Engineer: The target is the cyanophage baseplate Pam3 plug gp18 domain-containing protein from Entomobacter blattae.

Target sequence: MTSLVINLSVLSHQSVQVSLGGQNVRLVIDTKQGAGTFMDIYKDGGPVILGMQCRNRTPLVQLAYLGFVGDLAFYDMQGAEDPDYTGFGHRFILVWDSEALLQ

Starting minibinder: GVKIVRIVAKKSGQDLLEVREELDKHGVFYYGIRPLREPGNPVLVTLQYEEFIKNKDLFKDFEIIKEQ

Predicted complex (target, then binder):
Amino acid sequence: MTSLVINLSVLSHQSVQVSLGGQNVRLVIDTKQGAGTFMDIYKDGGPVILGMQCRNRTPLVQLAYLGFVGDLAFYDMQGAEDPDYTGFGHRFILVWDSEALLQ
Amino acid sequence: GVKIVRIVAKKSGQDLLEVREELDKHGVFYYGIRPLREPGNPVLVTLQYEEFIKNKDLFKDFEIIKEQ
Repeated sequence: MTSLVINLSVLSHQSVQVSLGGQNVRLVIDTKQGAGTFMDIYKDGGPVILGMQCRNRTPLVQLAYLGFVGDLAFYDMQGAEDPDYTGFGHRFILVWDSEALLQ
Repeated sequence: GVKIVRIVAKKSGQDLLEVREELDKHGVFYYGIRPLREPGNPVLVTLQYEEFIKNKDLFKDFEIIKEQ
């Protein structure tokens, strides 16, 4: 089992590329004013899931048939709120867990 | 409260990015776009019921999932 913290900047829109379990992953994280934080997930240049609302302690991909190894989730380290970009990196931590979607 | 629905494309083989582009062009608010496991991986969109109704012409080839 491998869990990795994905470093995010305090930015309302950002794109991050990371290697996760042999996958070339690109995450696009965007704030929609009044609606919260949303994420696009790309694996090896192709979309996995687009425009997904990020909620506290809630896996983003959730479904093994989407072909994504592991899953991603935000964790509020100070409470139970959904992620907000002003707290990225300290309060709202994005974590990849390599075994999150094993069936 | 706000009623959330999941709608599924009646045809399969749609490109997720093309669906996303069309929704963005029309200012549609959605909570997620993903393919289903079903053969041909038809596109599923999660959005508010009112948003689906407001954009019914755009979604003419989609239908609400009933008790899945």

Analyst: All structures and outcomes here are computed, so every change in binding is a prediction rather than a measurement.

Engineer: What does F29L do in the binder?

Analyst: The modelled interface improves greatly. The phenylalanine, in a loop, rests against the target's K32, A35 and F38. Leucine keeps only A35, while the binder's neighboring Y30 gains contact with the target's G51. A smaller hydrophobic side chain may let this loop settle more closely. This variant becomes the baseline.

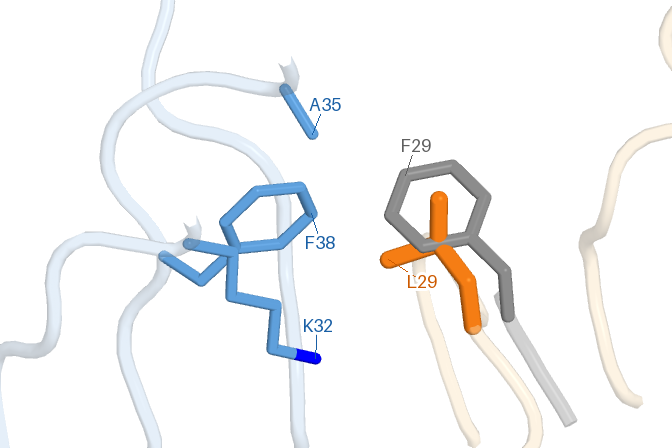
F29L beside the target's K32, A35 and F38, with the old side chain gray, the new one orange and target residues blue. Each close-up shows one of several predicted models, with close polar atoms joined by dashes; only those that persist from model to model count as bonds in the text.

Engineer: What about P35R?

Analyst: It is predicted to weaken binding sharply. The proline, in the binder's second strand, packs against the target's L66 and makes a backbone hydrogen bond to its Y65. With arginine, no reliable binding pose emerges. A long, charged side chain probably replaces that compact, rigid ring poorly.

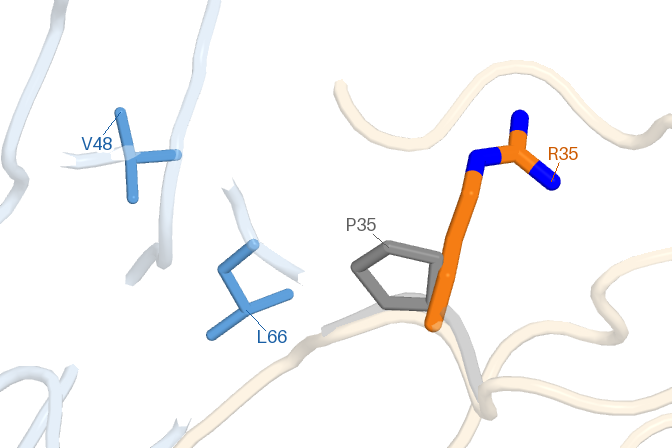
P35R overlaid on the earlier pose, with the target's V48 and L66.

Engineer: And L17Y+Y31M?

Analyst: The predicted effect is strongly negative. In the baseline, L17 on the binder's first helix touches the target's Y42 and P47. Y31, on the second strand, lies against the target's F38 and Q53 and pairs with the Q53 backbone. The variant has no dependable placement, and either substitution could be responsible.

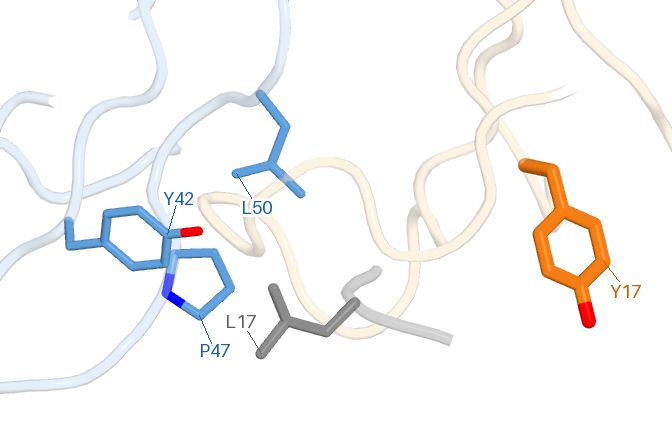
L17Y overlaid on the earlier pose, with the target's Y42, P47 and L50.

Engineer: How does I33T fare?

Analyst: The modelled interface deteriorates badly, leaving the binder's position uncertain. I33 forms a backbone hydrogen bond with the target's L50. Threonine could make the same bond and is also beta-branched, so the contacts alone don't explain this. Isoleucine's hydrophobic bulk may help support the strand.

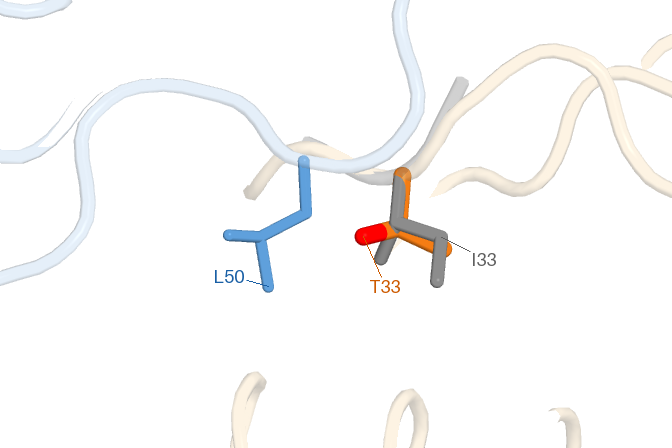
I33T overlaid on the earlier pose, with the target's L50.

Engineer: What happens with L16V+I33Y?

Analyst: Predicted binding is much weaker, with no trustworthy pose. L16 reaches from the first helix to the target's P47 and L50, and valine is shorter and less suited to helices. Tyrosine puts a large ring where I33 pairs with the target's L50. Both are plausible problems, but their effects can't be separated.

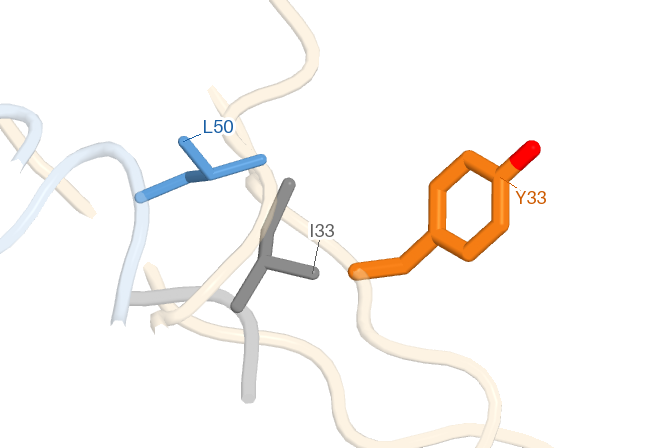
I33Y overlaid on the earlier pose, with the target's L50.

Engineer: What does Y30Q change?

Analyst: The predicted effect is negative and large. The loop tyrosine sits against the target's G51, whereas the binder now adopts a different pose, with glutamine just grazing the target's M1. Glycine leaves the backbone exposed, and a flat ring may cover it better than a flexible polar chain.

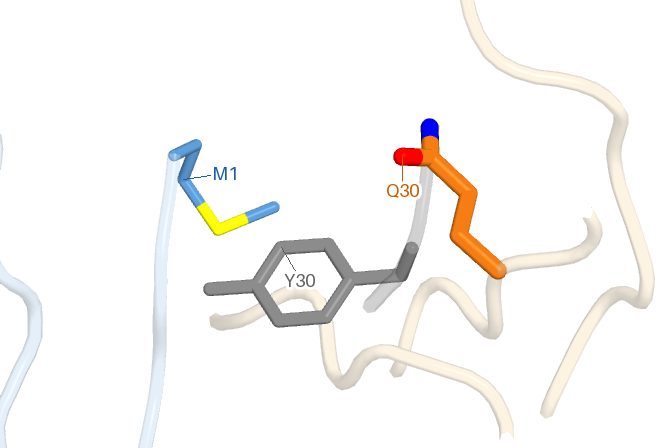
Y30Q with the old binder overlaid on the new pose, near the target's M1.

Engineer: And Y31Q+P35A together?

Analyst: The modelled interface deteriorates severely. The pair removes the ring that meets the target's F38 and Q53, along with the proline that meets its L66. No convincing pose remains. Lost packing along the strand is a reasonable explanation, though neither substitution is isolated.

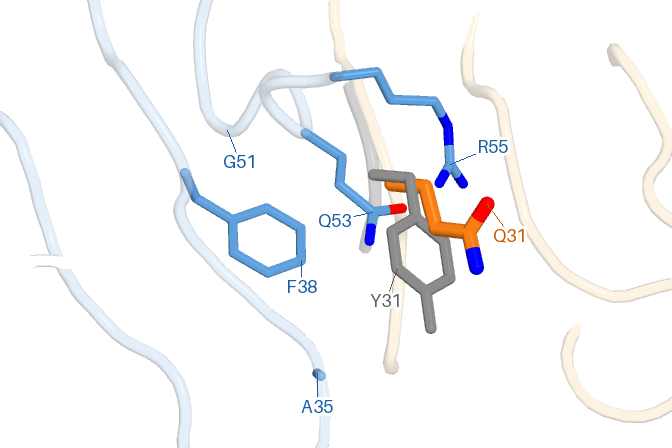
Y31Q with the target's A35, F38, G51, Q53 and R55.

Engineer: What comes of G32R+R37Y?

Analyst: It is predicted to weaken binding greatly, and the binder has no well-defined placement. Its G32 pairs backbone to backbone with the target's G51, where an arginine may crowd the strands. R37, in the following loop, packs against the target's Y65, so that change could contribute too.

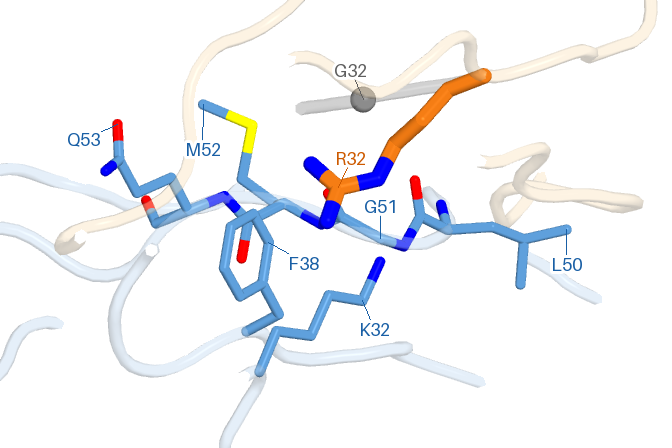
G32R overlaid on the earlier pose, with the target's K32, F38 and L50 through Q53.

Engineer: How about L16F+G32H?

Analyst: The predicted effect is heavily negative. Phenylalanine enlarges the side chain facing the target's P47 and L50, and histidine adds a ring opposite its G51. The pose becomes unreliable. Both replacements of the binder's G32 fit the idea that space is tight there, but each comes with another substitution.

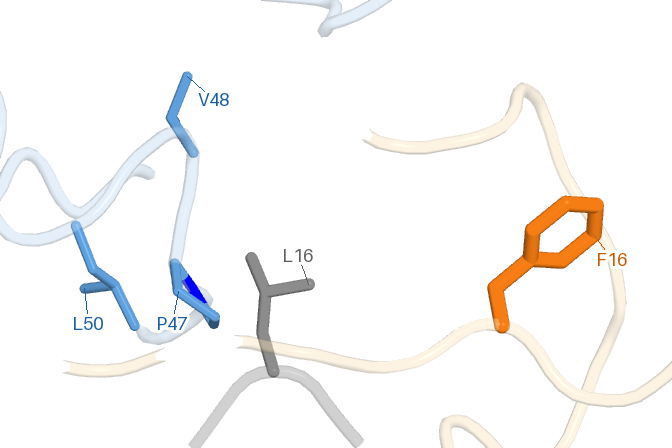
L16F overlaid on the earlier pose, with the target's P47, V48 and L50.

Engineer: What does L17E+L36A do?

Analyst: The modelled interface improves. Glutamate gives up leucine's contact with the target's P47, but still packs against its Y42 and adds a hydrogen bond to it. A carboxylate is a natural partner for a tyrosine hydroxyl. Binder loop position 36 only brushes the target's Y65, before and after, while the binder's I33 gains packing against the target's L50. The new bond may help, although the gain belongs to the pair, which carries forward as the baseline.

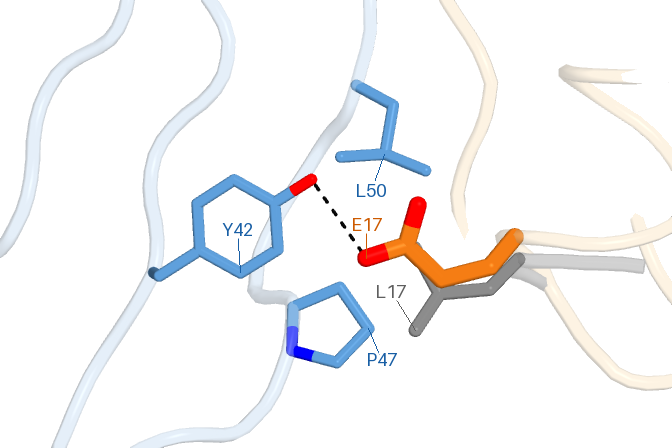
L17E with the target's Y42, P47 and L50.

Engineer: From there, what about L16K+E17D?

Analyst: Binding is predicted to weaken substantially, and no credible pose is found. Lysine brings a charge to the target's nonpolar P47 and L50. Aspartate keeps glutamate's charge but is shorter, so it may not reach the target's Y42. Either could explain the loss.

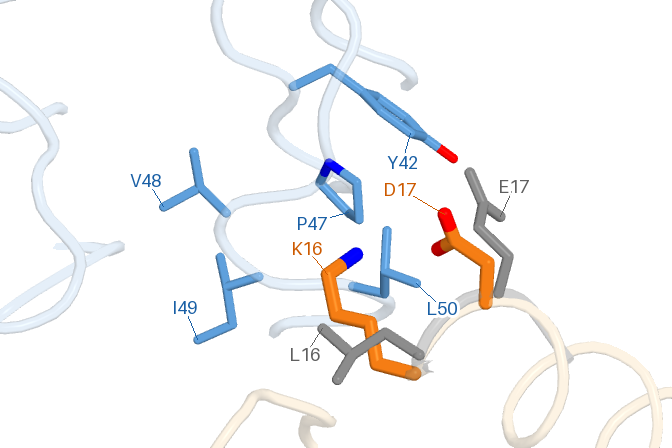
E17D and L16K overlaid on the earlier pose, with the target's Y42 and P47 through L50.

Engineer: And I33G+R37V?

Analyst: The modelled interface deteriorates drastically, with no settled pose. Glycine removes the side chain that now packs against the target's L50 and may loosen the strand. Valine shortens the one lying against the target's Y65. The result fits a need for isoleucine at binder position 33, without isolating it.

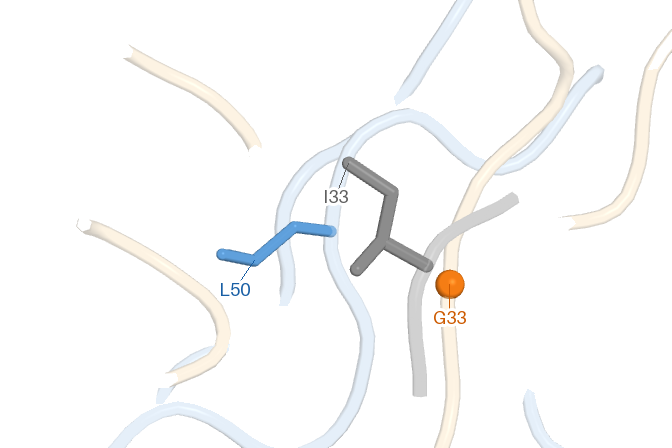
I33G overlaid on the earlier pose, with the target's L50.

Engineer: What is the effect of Y30L?

Analyst: The predicted effect is negative. Where tyrosine packs against the target's G51, leucine only skims K32, F38 and G51. The binder's E17 loses its hydrogen bond to the target's Y42, and its Y31 loses both the F38 packing and the Q53 backbone bond. The binder's R20 also comes near the target's like-charged K32. Hydrophobicity alone seems insufficient, and the ring may help position the whole binder.

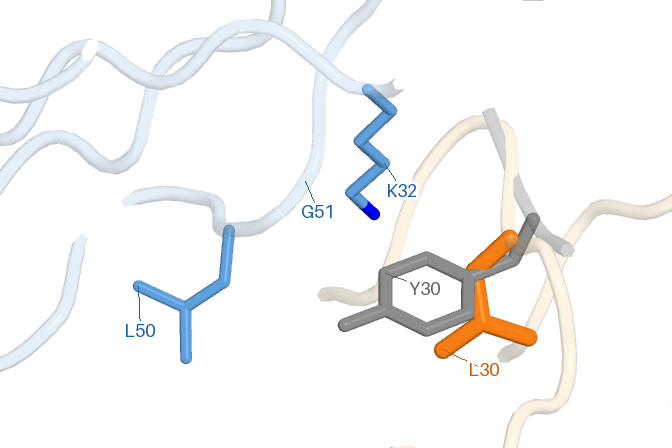
Y30L with the target's K32, L50 and G51.

Engineer: How does R20M+P35A turn out?

Analyst: It is predicted to weaken binding by a wide margin. R20, on the first helix, forms a salt bridge with the target's D40 and packs against its L50. Methionine could offer packing but has no charge, and alanine removes the proline ring beside the target's L66. Without a reliable pose, the cause stays open.

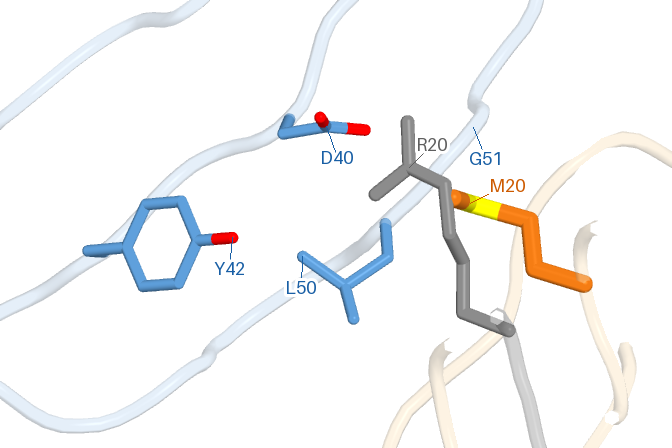
R20M with the target's D40, Y42, L50 and G51.

Engineer: What about Y30E+P35V?

Analyst: The modelled interface deteriorates markedly. Glutamate makes only glancing contact around the target's G51. Valine retains the backbone bond to the target's Y65 but loses the packing against L66. The binder's Y31 also loses its backbone bond to the target's Q53, and its I33 no longer packs against L50. Both rings probably help seat the strand, consistent with the single substitutions at these positions.

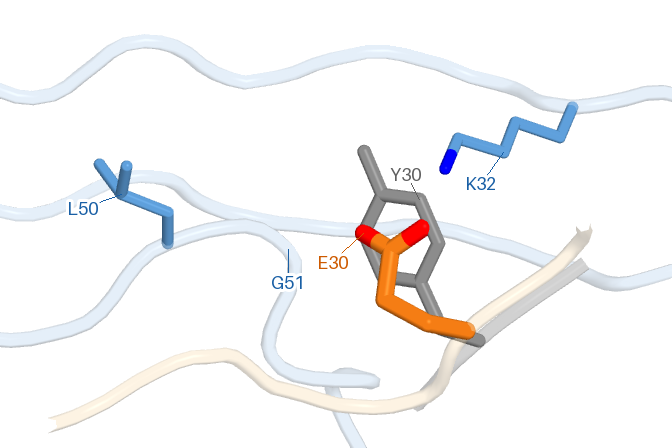
Y30E with the target's K32, L50 and G51.

Engineer: And L29W?

Analyst: The predicted effect is strongly negative. Tryptophan keeps leucine's contact with the target's A35 and adds K32, but the binder's Y30 and I33 lose their packing against the target's G51 and L50. The original phenylalanine also lacked those neighboring contacts, suggesting that a bulky ring here holds the binder away.

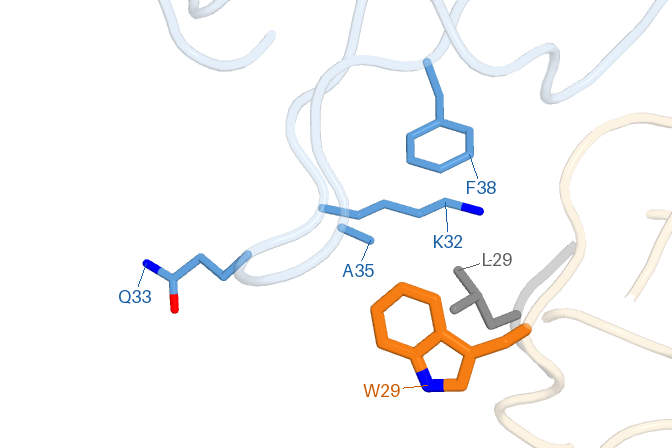
L29W with the target's K32, Q33, A35 and F38.

Engineer: What does R20W+R37Q do?

Analyst: Predicted binding drops steeply, and the binder's placement is unresolved. Tryptophan cannot form arginine's salt bridge with the target's D40, while glutamine offers a shorter, neutral chain to its Y65. Losing the salt bridge is a plausible cause, though both arginines change at once.

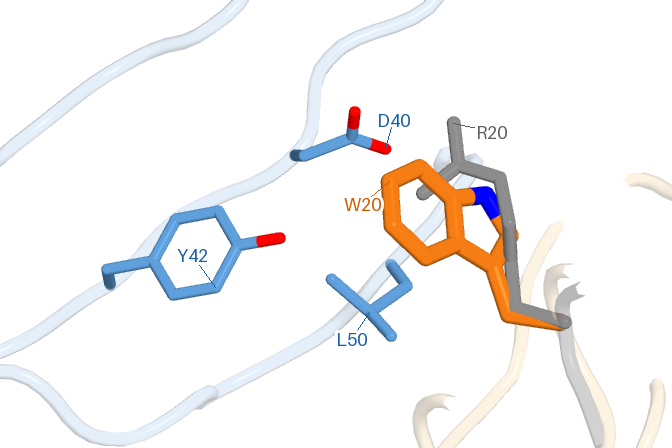
R20W overlaid on the earlier pose, with the target's D40, Y42 and L50.

Engineer: How about R34Y+F52Y?

Analyst: It is predicted to strengthen binding. R34, on the second strand, packs against the target's I49, L63 and L66 and hydrogen-bonds to its Y65. Tyrosine keeps only I49 and L63, and the binder's I33 loses its packing against the target's L50. Position 52, in the binder's second helix, has no consistent target contact either way. The contacts don't readily explain the gain. An uncharged ring may suit this hydrophobic patch, or F52Y may act indirectly. Both substitutions join the baseline.

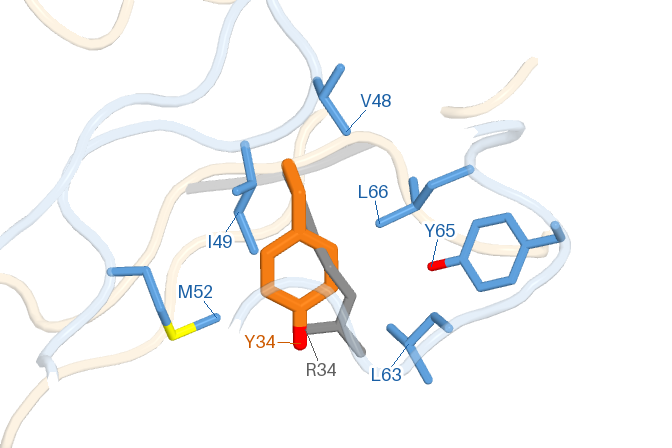
R34Y with the target's V48, I49, M52, L63, Y65 and L66.

Engineer: And R20N+Y34H?

Analyst: The modelled interface deteriorates greatly. Asparagine still touches the target's L50, but the salt bridge to D40 is gone. Histidine keeps the target's I49, trades L63 for L66 and hydrogen-bonds to Y65. The binder's Y31 loses its backbone bond to the target's Q53. The added hydrogen bond apparently cannot offset the losses, which can't be assigned to one substitution.

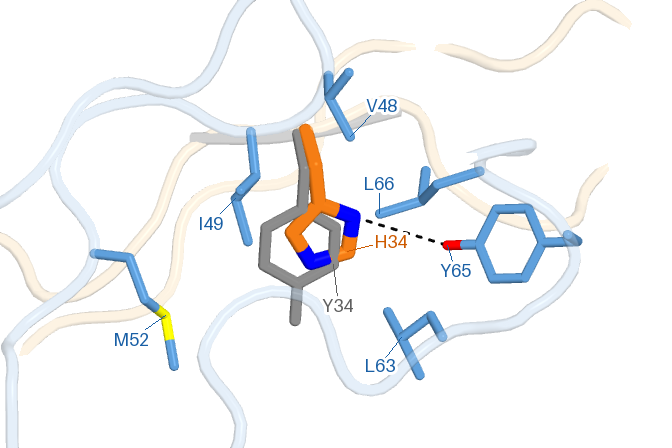
Y34H with the target's V48, I49, M52, L63, Y65 and L66.

Engineer: Which design is best overall?

Analyst: The one carrying L17E+F29L+R34Y+L36A+F52Y. Its modelled interface is confidently placed and far better than the starting one.

Its sequence: GVKIVRIVAKKSGQDLEEVREELDKHGVLYYGIYPAREPGNPVLVTLQYEEYIKNKDLFKDFEIIKEQ

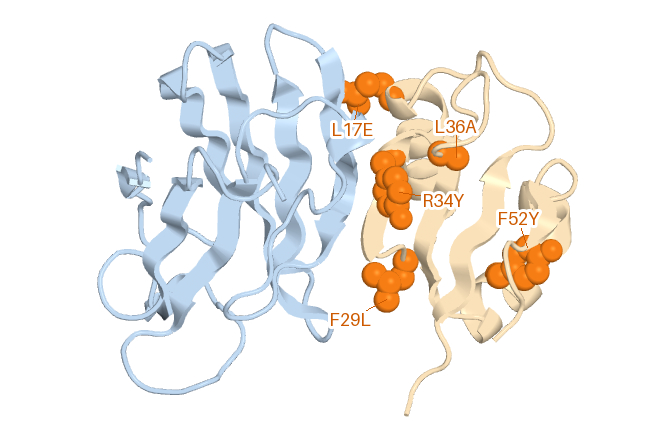
The whole final complex, with the target pale blue, the binder pale orange and side chains that differ from the start as orange spheres.

Engineer: What does this target want from a binder?

Analyst: The predictions favor a strand whose backbone, at binder positions 31 to 33, pairs with the target's Q53, G51 and L50. Along it, they favor an aromatic Y31 against the target's F38, a small G32, a hydrophobic I33, Y34 against the target's I49 and L63, and P35 against its L66. The binder's R37 then lies along the target's Y65. In the preceding loop, leucine at 29 suits the target's A35, and tyrosine at 30 covers its G51.

On the binder's helix, they favor hydrophobic L16 at the target's P47, E17 reaching its Y42 and positively charged R20 opposite its D40. The evidence is most direct at binder positions 29, 30, 33 and 35, since the other preferences rest on paired substitutions. The predictions argue against bulky rings at 29, removing the ring at 30, and replacing I33 or P35. More tentatively, they disfavor adding bulk at 32 or losing the charge at 20.